Side-chain edits in a minibinder designed against LptA

The target is the lipopolysaccharide export protein LptA from Chromatiaceae: MSRPLRLLALLLLFGWNPANALDDDPQQPMYIEADDVEVREAEGTSIYVGNVEVTQGSMRLHADHMTVYHREDRRPRQIIAIGTPARFRQLLEDDQGEVRAFARRMEFDTDRDELVLIDEAVLIQGEDRVASERIVYDRAREHFRAGGSGRVRITITPEEES

The starting binder has 89 residues: DLEELARDFDAVLDDDDLSDEELRRRLEELRERFDRIMRENAGPDGVVRFPGADSSSRARAFFRLYGDLGLAIVRGIPAYRAARRARAQ

The site centers on target strand residues Tyr31 to Arg40, where nonpolar Ile32, Val37 and Val39 lie among acidic Glu33, Asp35, Asp36 and Glu38. A nearby target loop carries Arg74, Arg75 and Pro76. The binder meets this surface mainly with its first strand and its second and third helices.

Every structure and binding effect here is a model prediction, and experiments might show something different. Each round edits the parent, meaning the best design so far.

Round 1. What happens on changing binder arginine 49 to alanine?

Result: Predicted affinity decreases sharply. In the parent, this strand residue forms a salt bridge with target Glu38. Alanine has neither the charge nor the reach for that pairing, which probably explains the loss, although the variant cannot be placed reliably on the target.

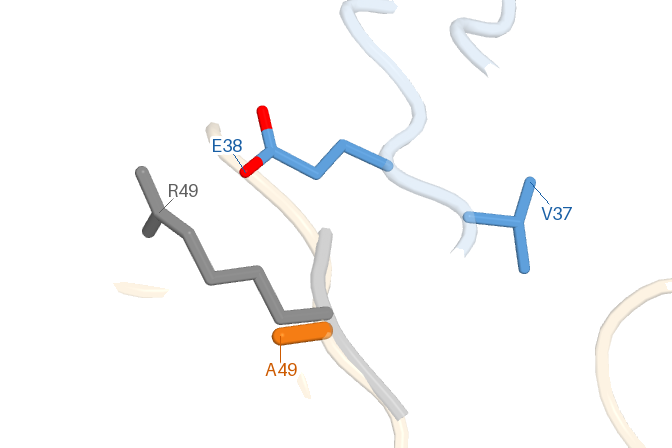
Binder arginine 49 to alanine, overlaid on the parent's pose, with the old side chain gray, the new one orange and target Val37 and Glu38 blue. Only one of the repeated predictions is pictured each time, with dashes for its possible hydrogen bonds; the text goes by what most predictions agree on, which may be fewer bonds.

Round 2. How does the binder fare with serine 56 to proline and phenylalanine 62 to glutamine, both in the third helix?

Result: The pair is predicted to be very damaging. Ser56 only grazes target Glu33 and Ala34, whereas Phe62 rests against target Val37, Val39, Ser46 and Tyr48. Polar glutamine may suit that largely nonpolar patch poorly, but the variant's placement is uncertain and this round cannot separate the edits.

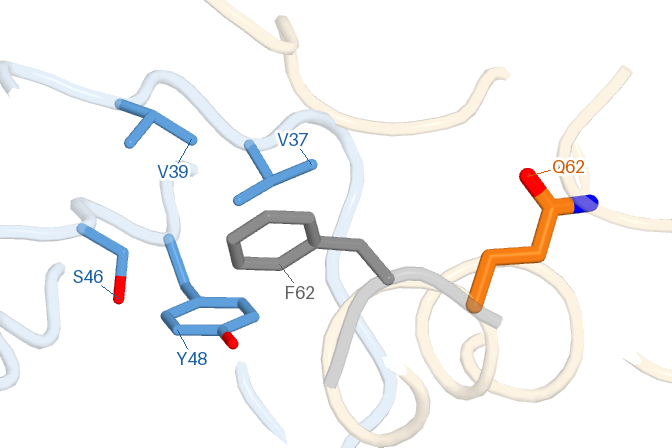
Binder phenylalanine 62 to glutamine, overlaid on the parent's pose beside target Val37, Val39, Ser46 and Tyr48.

Round 3. What follows from changing binder aspartate 35 to lysine, in the second helix?

Result: This edit is predicted to weaken binding greatly. The aspartate makes a salt bridge with target Arg74, so lysine presumably replaces attraction with repulsion. No dependable model of the new contacts emerges.

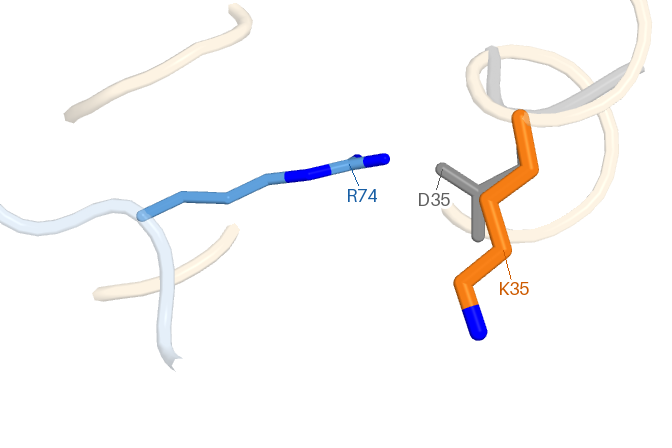
Binder aspartate 35 to lysine, overlaid on the parent's pose beside target Arg74.

Round 4. In the same helix, what is the effect of methionine 38 to lysine?

Result: There is a large decrease in predicted affinity. Binder Met38 lies against target Val39 and Glu41. Lysine might seem a match for the glutamate, but placing a charge beside the valine may cost more than it returns. Where the lysine would actually sit is unresolved.

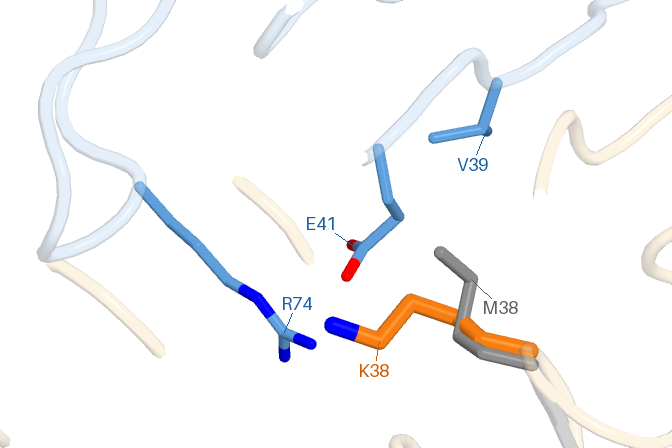
Binder methionine 38 to lysine, overlaid on the parent's pose beside target Val39, Glu41 and Arg74.

Round 5. What if the binder takes valine 48 to isoleucine together with leucine 69 to alanine?

Result: Predicted affinity decreases, and the binding arrangement becomes unclear. Val48 pairs its backbone with target Val39 and nestles against it, while Leu69 in the third helix has no consistent target contact. Extra bulk on the strand or lost packing within the binder could each be responsible.

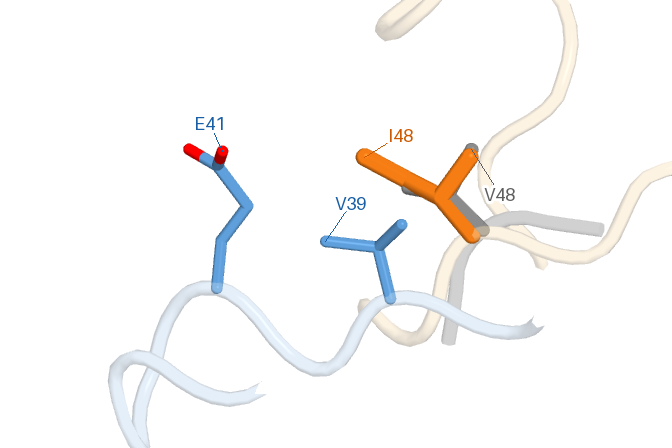
Binder valine 48 to isoleucine, overlaid on the parent's pose beside target Val39 and Glu41.

Round 6. How does phenylalanine 50 to glutamine, on the binder's strand, compare with the parent?

Result: It is predicted to be damaging. Phe50 only brushes target Val37 and Val39, and the variant yields no trustworthy contacts. The ring may support the strand or shield these nonpolar neighbors in a way that glutamine cannot.

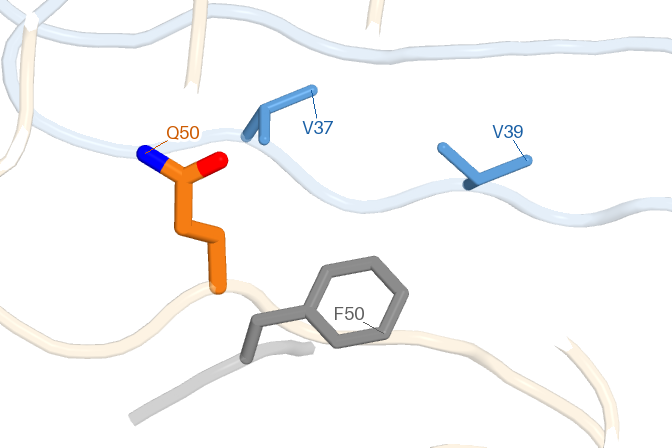
Binder phenylalanine 50 to glutamine, with target Val37 and Val39.

Round 7. What does arginine 58 to alanine do in the binder's third helix?

Result: The edit is predicted to weaken binding. Arg58 has no lasting contact with the target and the variant has no settled position, so the contacts do not explain this outcome.

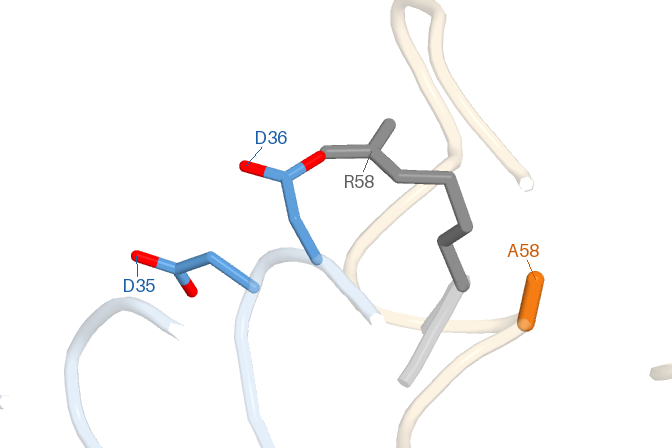
Binder arginine 58 to alanine, with target Asp35 and Asp36.

Round 8. What comes of combining binder arginine 49 to tyrosine with tyrosine 66 to threonine?

Result: Predicted affinity decreases steeply, leaving no reliable complex. Tyrosine cannot reproduce the salt bridge from Arg49 to target Glu38. In the third helix, threonine is probably too short to reach target His70 and Arg74 as Tyr66 does. Either loss could contribute.

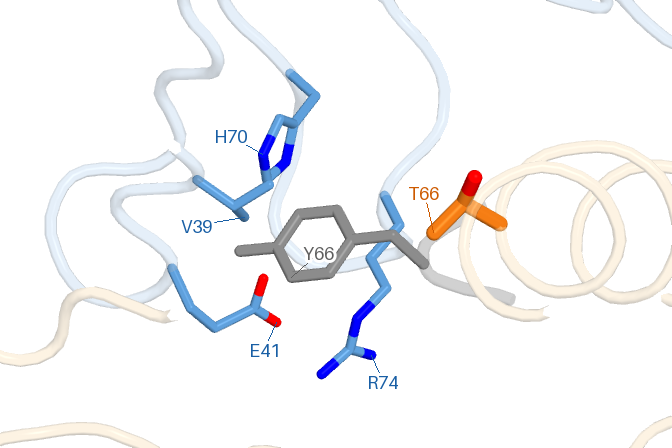
Binder tyrosine 66 to threonine, with target Val39, Glu41, His70 and Arg74.

Round 9. How does the binder respond to serine 55 to valine plus phenylalanine 62 to isoleucine?

Result: Together they are predicted to be highly damaging. Ser55, in the third helix, hydrogen-bonds to the backbone of target Asp35, and valine lacks its hydroxyl. Isoleucine remains nonpolar but may not cover the patch around target Val37 and Tyr48 as a ring does. The new geometry is uncertain, and neither edit can be singled out.

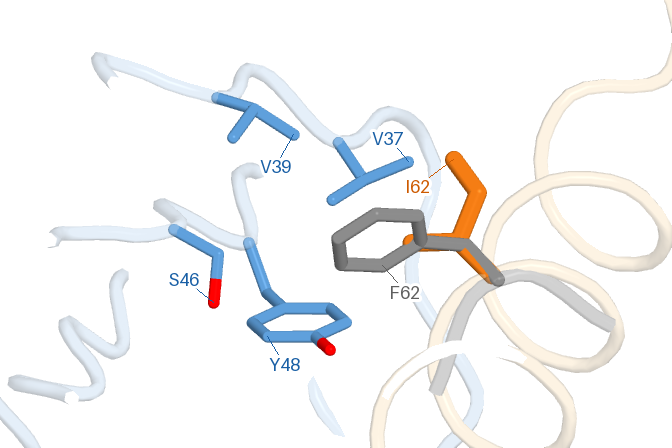
Binder phenylalanine 62 to isoleucine, overlaid on the parent's pose beside target Val37, Val39, Ser46 and Tyr48.

Round 10. What about phenylalanine 34 to tyrosine, in the binder's second helix?

Result: Predicted affinity decreases, so the starting design remains the parent. Phe34 makes only glancing contact with target Arg74. The added hydroxyl might be awkward to bury, but no firm structure of the variant supports that inference.

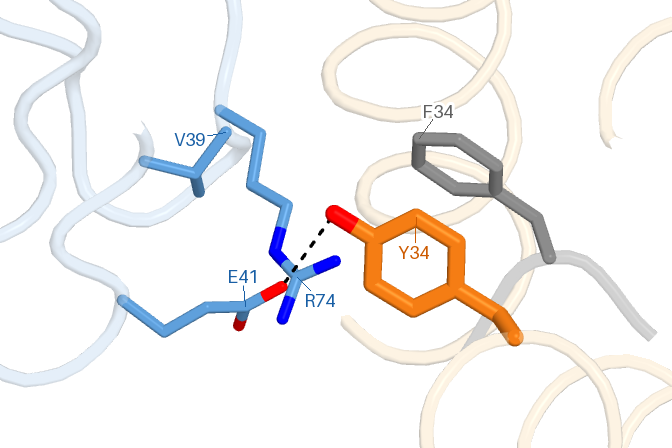
Binder phenylalanine 34 to tyrosine, with target Val39, Glu41 and Arg74.

Round 11. What happens with glycine 67 to threonine, in the binder's third helix?

Result: Predicted affinity increases greatly, and this variant becomes the parent. Glycine scarcely reaches target Arg74, whereas threonine sits against target Pro76. The binder shifts, and its Arg87 loses contact with target Gln28. The side chain plausibly fills a gap beside the target loop, and replacing flexible glycine may also steady the helix.

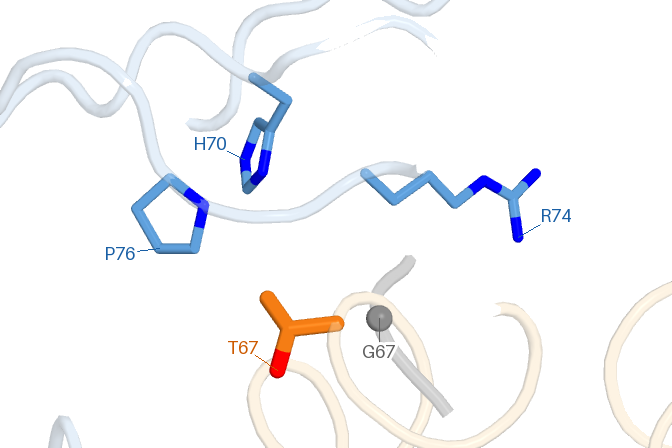
Binder glycine 67 to threonine, with target His70, Arg74 and Pro76.

Round 12. How does binder valine 48 to phenylalanine affect this parent?

Result: It is predicted to weaken binding severely. Phenylalanine keeps the backbone hydrogen bond and packing with target Val39 and also reaches target Glu41. Binder Arg49 and Arg87 gain packing with target Glu38 and Pro29, respectively. However, binder Met38 loses target Glu41 and binder Ala59 loses target Val37, suggesting that the ring crowds its neighbors.

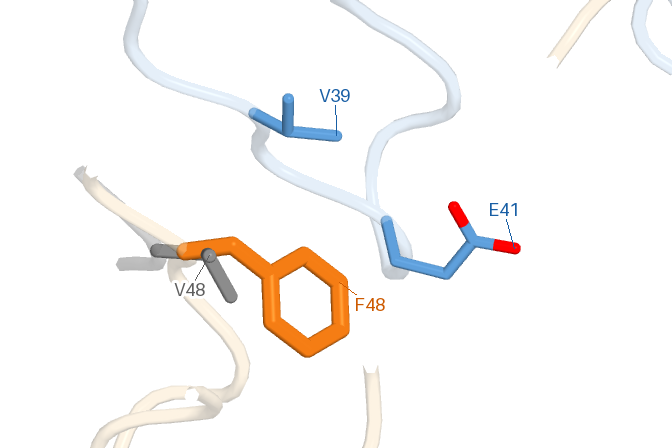
Binder valine 48 to phenylalanine, with target Val39 and Glu41.

Round 13. What is the outcome of binder proline 51 to arginine alongside proline 78 to arginine?

Result: The pair is predicted to be advantageous, and both edits carry forward. Neither proline contacts the target consistently. Arg51, in a loop, now skims target Asp35 and Asp36, while Arg78 in the third helix still has no regular partner. The binder repositions, its Ser55 and Ser56 gaining hydrogen bonds to the backbone of target Ala34 as its Met38 and Ala59 give up some packing. Charge attraction or a more regular helix could help, but the credit cannot be divided.

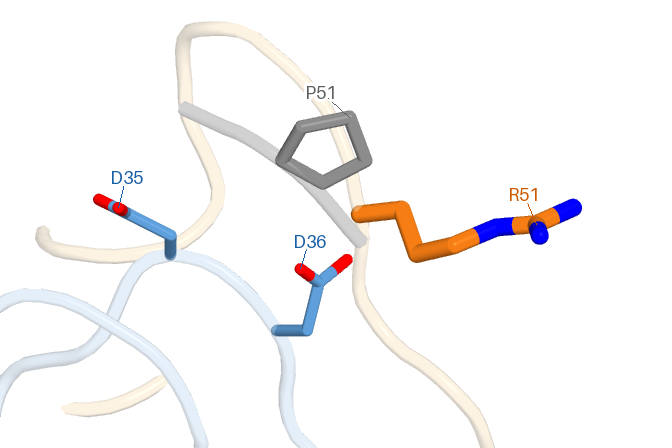
Binder proline 51 to arginine, with target Asp35 and Asp36.

Round 14. What does binder serine 56 to proline do on its own?

Result: It is predicted to strengthen binding and joins the parent. Serine contacts target Glu33 and hydrogen-bonds to the backbone of target Ala34. Proline instead rests against Ala34, and binder Arg64 loses a hydrogen bond to target Tyr31. Proline's rigidity, often acceptable near the start of a helix, may outweigh the lost bonds. This points toward Gln62 as the trouble in round 2, although that parent is different.

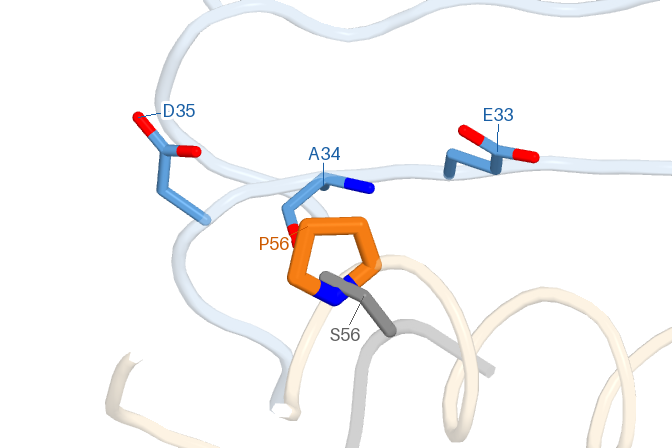
Binder serine 56 to proline, with target Glu33, Ala34 and Asp35.

Round 15. Further along that helix, what follows from aspartate 68 to tyrosine?

Result: Predicted affinity decreases markedly. Aspartate hardly meets target Pro29, while tyrosine lies against it and hydrogen-bonds to the backbone of target Met30. Elsewhere, binder Ser55 loses its bond to target Ala34 and its packing with target Asp35, and binder Phe63 loses target Val68. The local gain apparently comes at the expense of the wider fit.

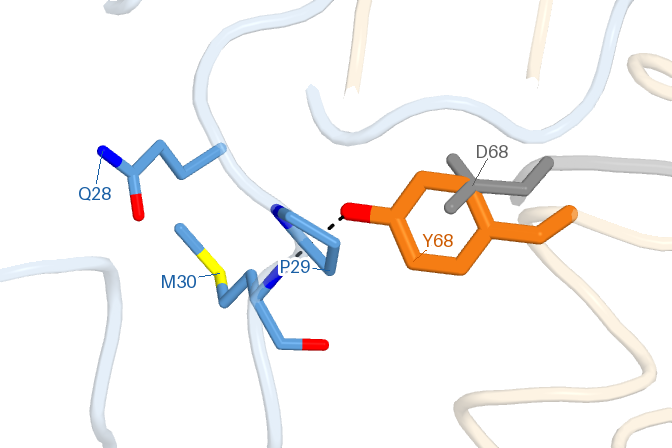
Binder aspartate 68 to tyrosine, with target Gln28, Pro29 and Met30.

Round 16. How does binder methionine 38 to isoleucine fare?

Result: The edit is predicted to be damaging. Methionine reaches target Val39, whereas isoleucine only grazes target Glu41 and Arg74. Binder Arg75 gains contact with target Asp24, and binder Arg49 no longer sits near the like charge of target Arg40, but these changes seem not to compensate. The shorter, branched side chain probably lacks the necessary reach.

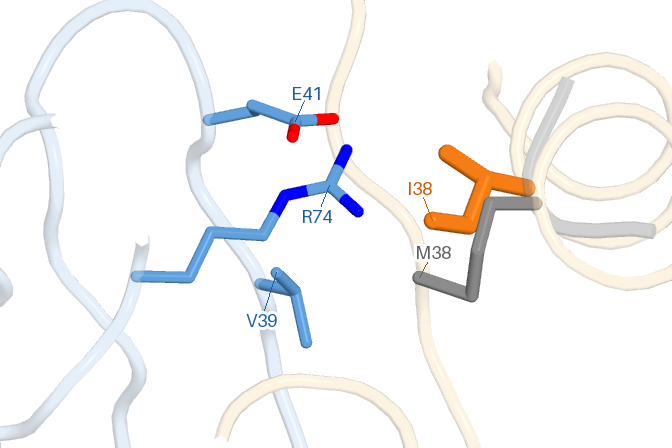
Binder methionine 38 to isoleucine, with target Val39, Glu41 and Arg74.

The best design overall comes from round 14, with far higher predicted affinity than the start. It carries proline 51 to arginine, serine 56 to proline, glycine 67 to threonine and proline 78 to arginine.

Its sequence is: DLEELARDFDAVLDDDDLSDEELRRRLEELRERFDRIMRENAGPDGVVRFRGADSPSRARAFFRLYTDLGLAIVRGIRAYRAARRARAQ

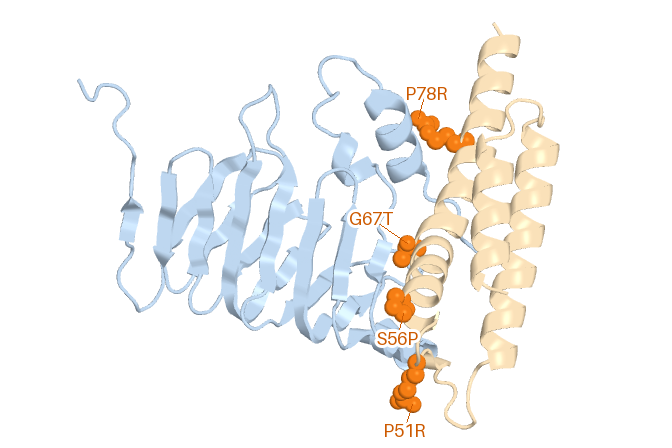
The whole final complex, with the target pale blue, the binder pale orange and side chains that differ from the start as orange spheres.

For this target, the predictions favor a binder strand that pairs its backbone with the target's, Val48 with target Val39 and Phe50 with target Val37. Position 48 appears to suit a compact nonpolar side chain, and position 50 prefers phenylalanine to glutamine. Positive charge suits the adjoining acidic surface: in the final model, binder Arg49 forms a salt bridge with target Glu38, and binder Arg51 with target Asp36 and Glu38. On the second helix, the predictions favor an acid at position 35 facing target Arg74, and long, flexible, uncharged Met38 against target Val39.

Along the third helix, they favor Pro56 against target Ala34 and Thr67 against target Pro76. The best design also keeps the backbone-directed hydrogen bonding of Ser55, a salt bridge from Arg60 to target Glu33, and aromatic packing from Phe62, Phe63 and Tyr66, though none of these binder residues is tested alone.

The predictions argue against removing or reversing paired charges, putting bulky rings at binder positions 48 or 68, and assuming that binder residues with little target contact, such as Phe34 and Arg58, are free to change.